The target is the CIDE-N domain of mouse DNA fragmentation factor subunit alpha.

Target sequence: PLKPCLLRRNHSRDQHGVAASSLEELRSKACELLAIDKSLTPITLVLAEDGTIVDDDDYFLCLPSNTKFVALACNEKWIY

Starting nanobody, numbered sequentially rather than by an antibody scheme: QVQLVESGGGVVQPGRSLRLSCAASGFTLSDYANGWYRQAPGKQRELVASILFLGGRTNYADSVKGRFTISRDNSKNTMYLQMNSLKPEDTAVYYCATHRAYYQPSDSRSHWGQGTQVTVSS

In silico complex, binder last:
Amino acid sequence: PLKPCLLRRNHSRDQHGVAASSLEELRSKACELLAIDKSLTPITLVLAEDGTIVDDDDYFLCLPSNTKFVALACNEKWIY
Amino acid sequence: QVQLVESGGGVVQPGRSLRLSCAASGFTLSDYANGWYRQAPGKQRELVASILFLGGRTNYADSVKGRFTISRDNSKNTMYLQMNSLKPEDTAVYYCATHRAYYQPSDSRSHWGQGTQVTVSS
């Protein structure tokens, strides 16, 4: 089933709604929606609240709907 | 050896309380984000409660707010889930887990416990 998520770039206040059923799908949609160039992949998804990395599908699927994620290109650092 | 071991599950009547424990060995719980999860038969595993990596803030699923409390005792390297006012809908296998924070080495990984059964029935 599709899980609704909120995505933003680091340094941006602009959040985008997306639905995904896997981390692979979420990463792909994040690159498209947030205009992250393929040369800056793979991206890291972190929880906006505290920077916890979400890289385990079991963990992703357990998270509530509309969890806020930050997508980090490979050249970006998490900013709390 | 890195290990998470849940305990404290059981069969209880509605309205009663249980306290689950999750003892960690081989690593320090406070270096990770921590959470309790549950899976009822035929349903997807869901987050119940979490302690955020930075600041120790807690989050709860809407279905358990006001009834369940997550806590951590760093001196015992153990986290807990106090479950009050239990309902039949809380029947599930409960798992504890830890999740890697951004600042940890790349070879750190999430760890999951084996699960403990909680059954709430009259």
């Amino acid at each position: 089933p599709l899980k609704p998520c909120l995505l933003r770039r680091n340094h941006s206040r602009d959040q985008h709604g997306v639905a995904a059923s896997s981390l692979e799908e979420l990463r792909s949609k994040a690159c498209e929606l947030l205009a992250i160039d393929k040369s800056l992949t793979p991206i890291t998804l972190v929880l906006a609240e505290d920077g916890t990395i979400v890289d385990d599908d079991d963990y992703f699927l357990c998270l509530p709907s509309n969890t806020k994620f930050v997508a980090l290109a490979c050249n970006e650092k998490w900013i709390y | 050896q890195v290990q998470l071991v849940e305990s404290g599950g059981g069969v209880v009547q509605p309205g009663r309380s249980l306290r689950l424990s999750c003892a960690a060995s081989g690593f320090t719980l406070s270096d990770y984000a921590n959470g309790w999860y549950r899976q009822a038969p035929g349903k997807q595993r869901e987050l119940v409660a979490s302690i955020l990596f930075l600041g120790g803030r807690t989050n709860y699923a809407d279905s358990v707010k006001g009834r369940f409390t997550i806590s951590r005792d760093n001196s015992k390297n153990t986290m807990y889930l106090q479950m009050n006012s239990l309902k039949p809908e809380d029947t599930a296998v409960y798992y504890c887990a830890t999740h890697r924070a951004y600042y940890q080495p790349s070879d750190s990984r999430s760890h999951w416990g084996q699960g403990t059964q909680v059954t709430v029935s009259s």

Every structure and every verdict on binding here comes from prediction, and none has been measured.

What happens when the nanobody's CDR3 takes the mutation Ala101→His? The variant scores slightly above the starting design and becomes the baseline. Alanine only grazes the target's Gly51, Thr52 and Ile53, whereas histidine rests against Gly51 and hydrogen-bonds to the backbone of Asp50. Nearby, the binder's Tyr103 gains a hydrogen bond to the backbone of target Trp78. A modest polar ring may suit the exposed backbone of this target loop.

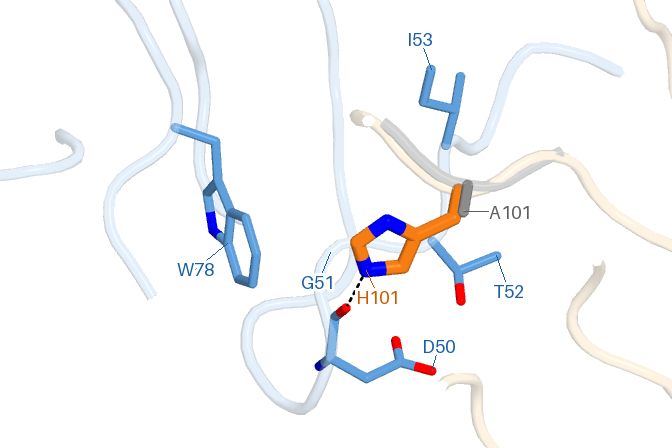
Ala101→His is shown with the old side chain in gray, the new one in orange, and target residues Asp50, Gly51, Thr52, Ile53 and Trp78 in blue. Only one of the repeated predictions is pictured each time, with dashes for its possible hydrogen bonds; the text goes by what most predictions agree on, which may be fewer bonds.

How does Ser110→Lys, further along CDR3, fare? It probably ranks worse, so serine stays. Serine lies against the target's Asp56, and lysine turns that contact into a salt bridge. The binder's framework contacts change too: Arg45 pairs with target Asp58, while binder residues Tyr37, Arg45 and Leu47 give up contacts with target Cys62, including a bond between backbones. Those losses may outweigh the new charge pairs.

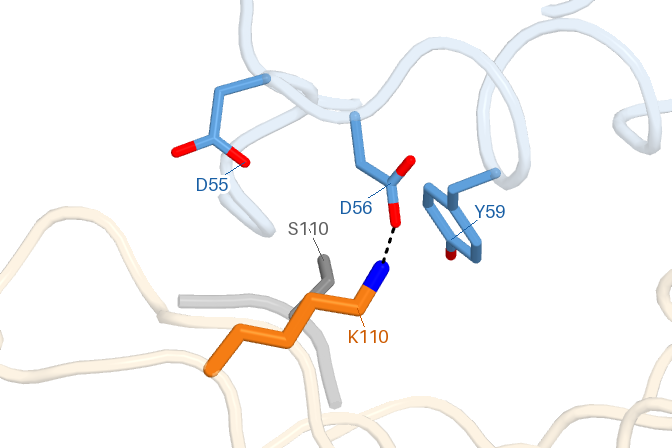
Ser110→Lys appears beside the target's Asp55, Asp56 and Tyr59.

And what of a positive charge elsewhere in CDR3, His99→Arg? This mutation is expected to enhance affinity, and it joins the baseline. Histidine packs against the target's Tyr59. Arginine keeps that contact, reaches Thr52, and forms salt bridges with Asp55 and Asp56. Its long chain and charged tip seem well matched to this acidic loop. Elsewhere, binder Gln44 meets target Leu61, although the binder's Tyr103 and Trp112 lose hydrogen bonds.

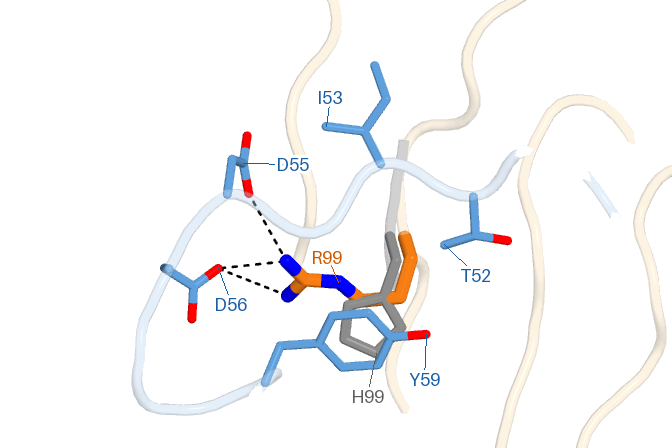
His99→Arg is drawn with target residues Thr52, Ile53, Asp55, Asp56 and Tyr59.

What follows from removing an aromatic ring in CDR2 with Phe53→Ala? Predicted binding is weaker, and the baseline keeps phenylalanine. That residue hydrogen-bonds through its backbone to the target's Asp50, which alanine could in principle do as well. The variant cannot be placed on the target with confidence, however, so there are no new contacts to explain the result.

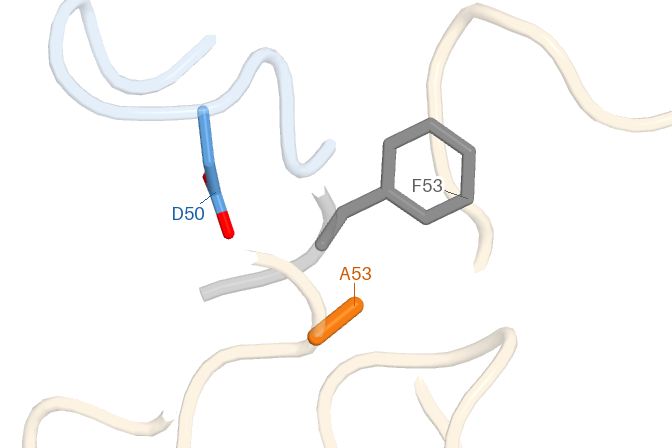
Phe53→Ala is shown next to the target's Asp50.

Next door in CDR2, what does Leu52→Lys do? It scores about level with the baseline and is not carried forward. Leucine leans on the target's Glu49 and Asp50, and lysine replaces that packing with a salt bridge to Glu49. Other contacts are traded too: binder Arg45 pairs with target Asp58, while the backbone hydrogen bonds from binder Phe53 to target Asp50 and from binder Leu47 to target Cys62 disappear. The gains and losses appear to cancel.

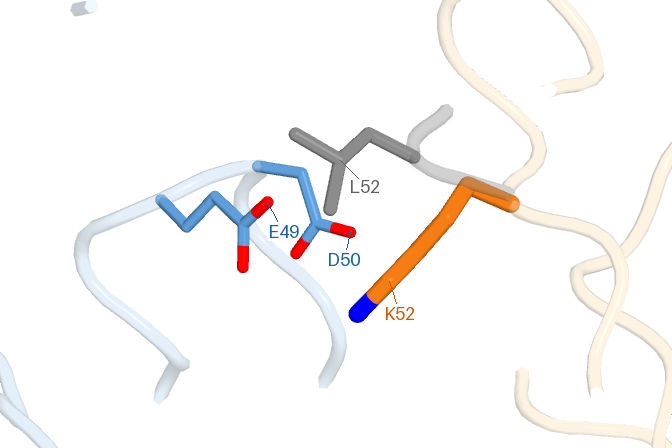
Leu52→Lys is seen with the target's Glu49 and Asp50.

How does a larger ring in CDR3, His101→Trp, compare? The variant ranks worse, and histidine remains. In the current baseline, histidine only brushes target residues Gly51, Thr52 and Ile53. Tryptophan packs against the target's Trp78, but CDR2 loosens: binder Leu52 leaves target Glu49, binder Phe53 loses its bond to target Asp50, and binder Leu54 leaves target Tyr80. The extra bulk may be accommodated at the neighbouring loop's expense, despite new hydrogen bonds elsewhere.

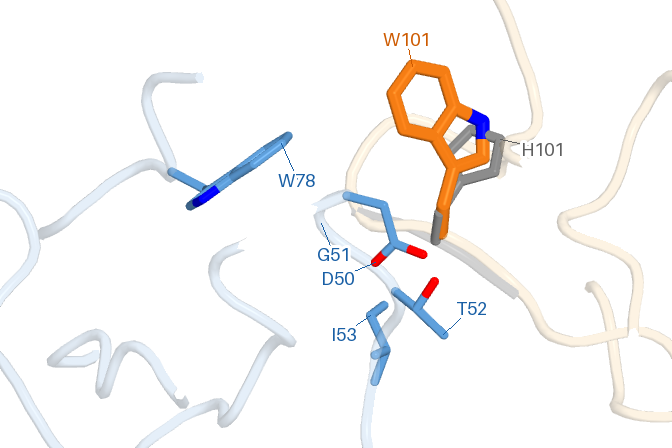
His101→Trp is shown among target residues Asp50, Gly51, Thr52, Ile53 and Trp78.

What if Leu52→Gly in CDR2 and Tyr102→Leu in CDR3 arrive together? This variant is expected to be a weaker binder, and neither mutation is kept. Glycine makes no lasting contact where leucine met the target's Glu49 and Asp50. Binder Tyr102 lies against target Val46, Leu72, Lys77 and Trp78 and hydrogen-bonds to the backbone of Glu76. Its replacement keeps Val46, Trp78 and a backbone bond to Gly51, and adds Ile53, but loses the rest. The whole nanobody also shifts on the target. Either mutation could be responsible, and this variant cannot separate them.

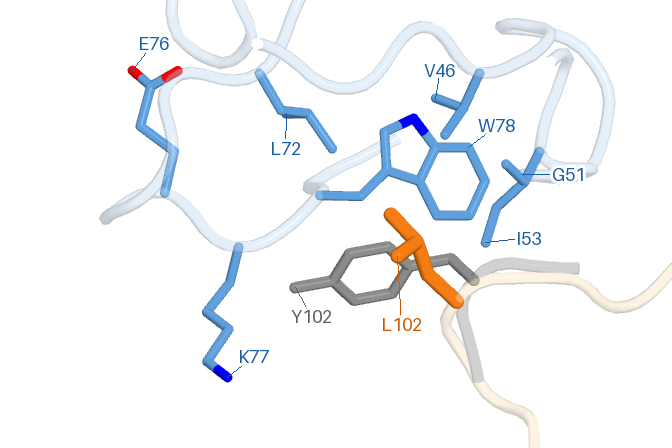
Tyr102→Leu is drawn with the target's Val46, Gly51, Ile53, Leu72, Glu76, Lys77 and Trp78.

Where does Leu52→Ser land on its own? It scores below the baseline, so leucine is retained. Serine still touches the target's Asp50 but no longer reaches Glu49, which forms a salt bridge with binder Arg57 instead. The backbone bond from binder Phe53 to target Asp50 also goes. Since lysine is tolerated here and serine does less well, side-chain length may matter more than strict hydrophobicity.

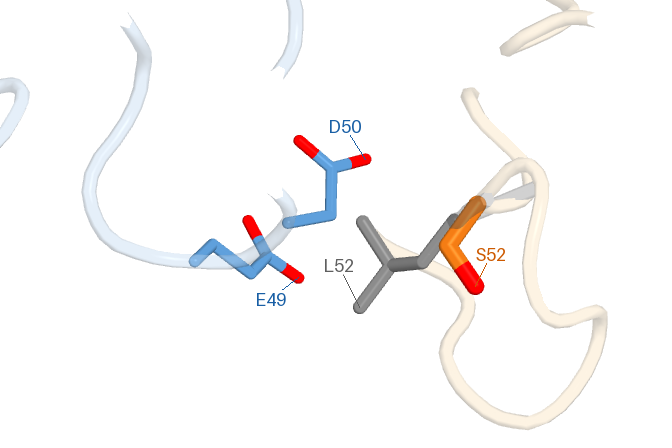
Leu52→Ser appears alongside target residues Glu49 and Asp50.

Turning to CDR1, what comes of Ala33→Arg? Predicted binding is stronger, and the variant becomes the baseline. Alanine scarcely reaches the target's Asp50 and Thr52. Arginine packs against both and makes salt bridges with Glu49 and Asp50, while binder Tyr103 regains its bond to the backbone of target Trp78. The likely explanation is that a long, positive side chain spans a gap to acidic residues without displacing existing contacts.

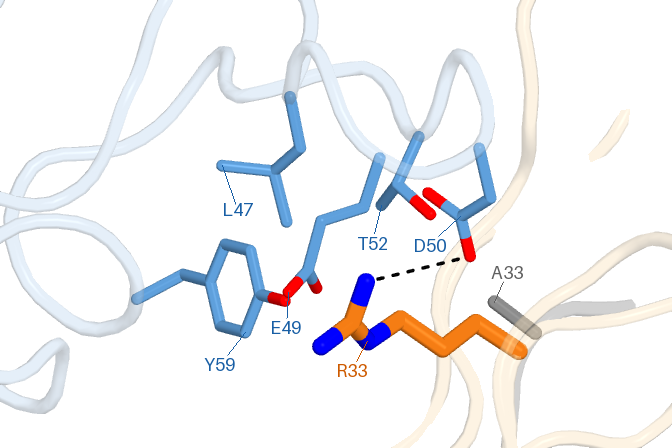
Ala33→Arg is shown with the target's Leu47, Glu49, Asp50, Thr52 and Tyr59.

With Arg33 now in the binder, how does Phe53→Ala turn out? It is again expected to reduce affinity and is set aside. Phenylalanine here both packs against the target's Asp50 and bonds to it through the backbone, whereas alanine holds no stable contact. Binder Arg33 exchanges its packing on target Asp50 and Thr52 for a hydrogen bond to Thr52, and binder Leu47 loses its backbone bond to target Cys62. In this setting, the ring may help keep CDR2 seated.

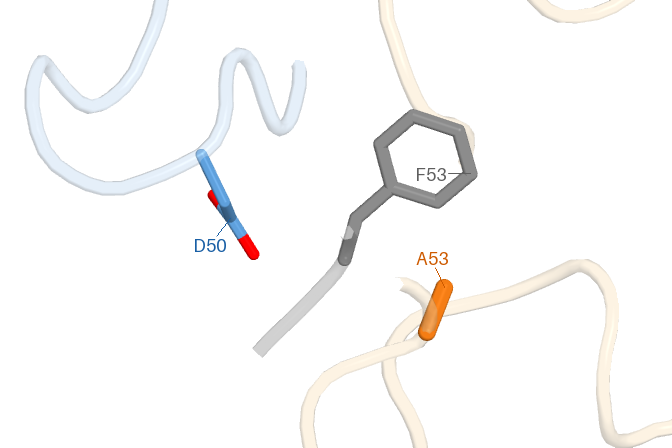
Phe53→Ala is drawn beside target residue Asp50.

What about pairing Phe53→Ala with Ser110→Asn in CDR3? The pair ranks better, and both mutations enter the baseline. Serine has no consistent target contact by this stage, while asparagine hydrogen-bonds to the target's Asp55. Alanine now preserves both the packing and the backbone bond that phenylalanine made with target Asp50. Only Asn110 distinguishes this binder from the previous variant, so it accounts for the difference when Ala53 is present, perhaps by steadying the pose. Whether alanine itself contributes is untested.

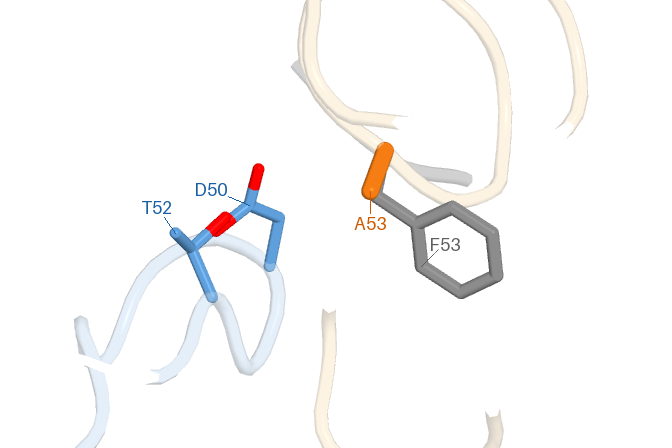
Phe53→Ala is seen with target residues Asp50 and Thr52.

What does a positive charge at that CDR2 position, Ala53→Lys, bring? The variant scores far below the baseline, and alanine stays. Alanine's packing and backbone bond with the target's Asp50 vanish, and lysine finds no lasting partner despite the acids nearby. Binder Leu52 and Leu54 come away from target Glu49 and Tyr80 respectively, although binder His101 gains contacts with Asp50 and Gly51. This position seems to serve mainly through the placement of its backbone, which lysine may upset.

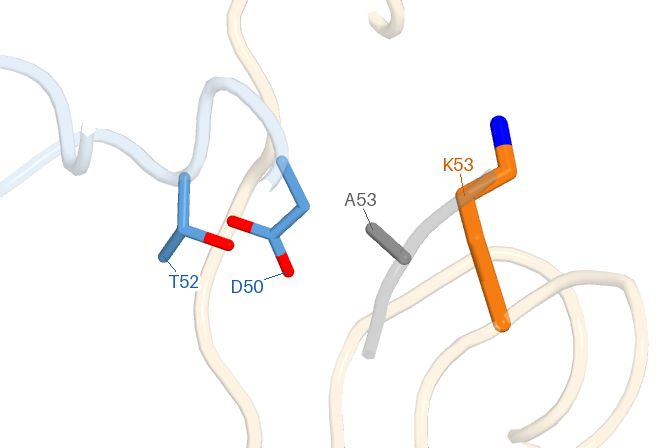
Ala53→Lys is shown near the target's Asp50 and Thr52.

How does the design respond to Leu52→Gly in CDR2 combined with Asn110→Ser in CDR3? It is expected to be a much weaker binder, so the baseline stands. Glycine only skims the target's Asp50, where leucine covered both Glu49 and Asp50, and serine gives up asparagine's hydrogen bond to target Asp55. In the framework, binder Tyr37 loses target Tyr59 and Cys62. Earlier variants suggest that each mutation could carry a cost, but their shares here are unknown.

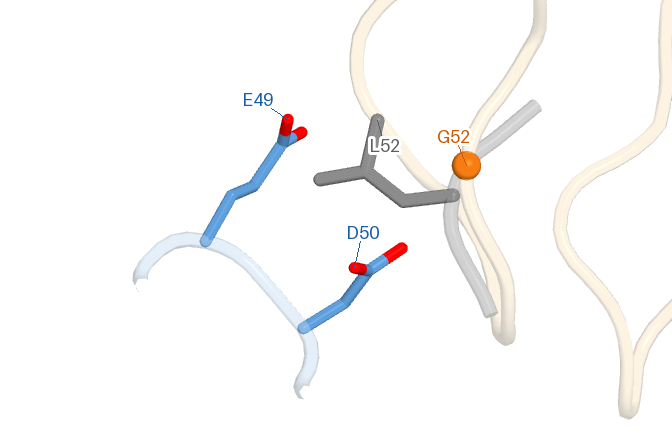
Leu52→Gly appears with the target's Glu49 and Asp50.

Back in CDR3, what is the effect of His101→Tyr? Predicted binding weakens, and the mutation is dropped. Histidine makes only glancing contact with the target from Asp50 to Ile53, while tyrosine hydrogen-bonds to Asp50 and packs against Asp50 and Thr52. Yet binder Ala53 loses its hold on that same aspartate, and binder Leu54 parts from target Tyr80. As with tryptophan, a larger ring seems to gain its own contacts at a cost to CDR2.

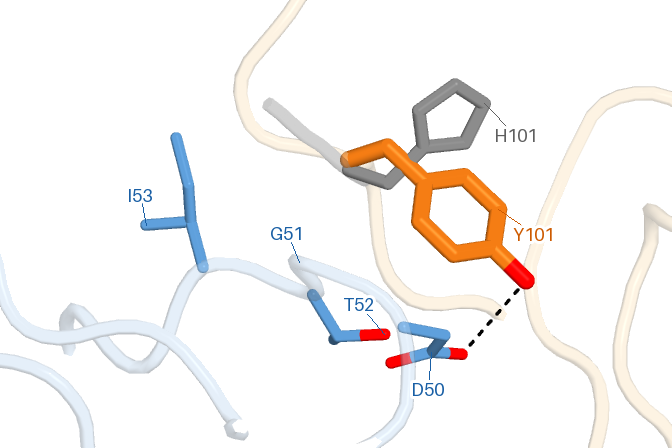
His101→Tyr is drawn with target residues Asp50, Gly51, Thr52 and Ile53.

And what if that side chain shrinks instead, with His101→Ala? The variant ranks worse, leaving histidine in place. Both residues touch the target only lightly from Asp50 to Ile53, so their own contacts do not explain the difference. Once more, binder Ala53 loses target Asp50 and binder Leu54 loses target Tyr80, which suggests that histidine supports the fit of CDR2 indirectly.

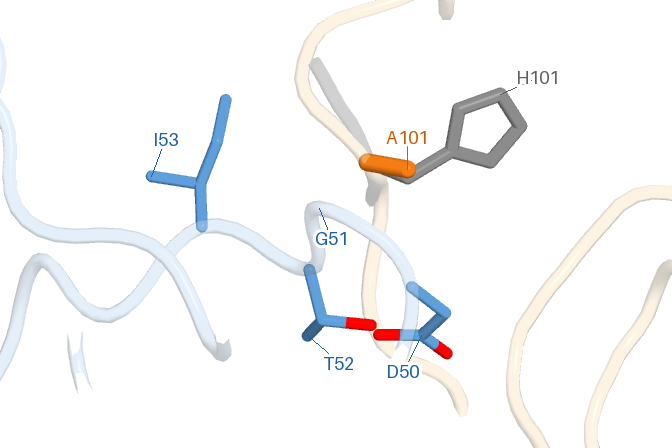
His101→Ala is shown beside the target's Asp50, Gly51, Thr52 and Ile53.

The best design overall carries Ala33→Arg, Phe53→Ala, His99→Arg, Ala101→His and Ser110→Asn. It ranks far better than the starting nanobody, and its interface is predicted with confidence.

Final sequence: QVQLVESGGGVVQPGRSLRLSCAASGFTLSDYRNGWYRQAPGKQRELVASILALGGRTNYADSVKGRFTISRDNSKNTMYLQMNSLKPEDTAVYYCATRRHYYQPSDSRNHWGQGTQVTVSS

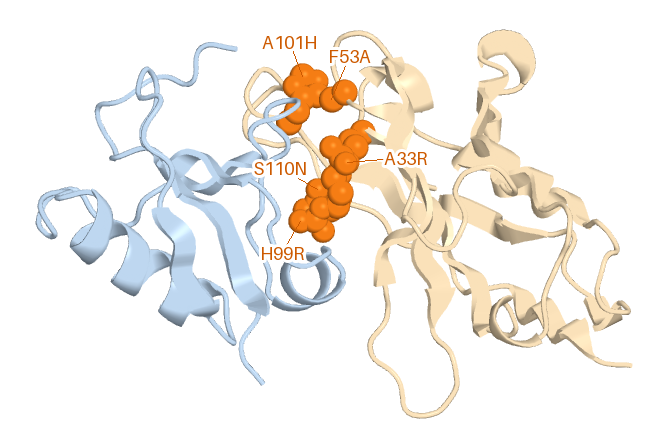
The whole final complex is shown with the target in pale blue, the binder in pale orange, and the side chains that differ from the start as orange spheres.

What, then, does this target want from a binder? The predictions favor arginines placed to reach its acidic loop, with binder Arg33 meeting target Glu49 and Asp50, and binder Arg99 meeting target Asp55 and Asp56. Around them, the binder's Arg100 and Tyr102 pair backbone to backbone with target Ile53 and Gly51, and the Tyr102 ring lies against target Val46, Leu72, Lys77 and Trp78. Framework residues Tyr37, Gln44, Arg45, Leu47 and Trp112 cover the target's helical patch of Tyr59, Leu61 and Cys62.

On the binder, the predictions also favor a side chain with reach at position 52, whether leucine or lysine, a medium-sized histidine at 101, and a neutral hydrogen-bonding asparagine at 110. Alanine at 53 is favored only alongside that asparagine. They disfavor a short residue at 52, alanine or a larger aromatic ring at 101, and lysine at 53 and probably at 110. Even on this acidic surface, added positive charge is expected to help only where it reaches a partner and leaves the surrounding interface largely in place.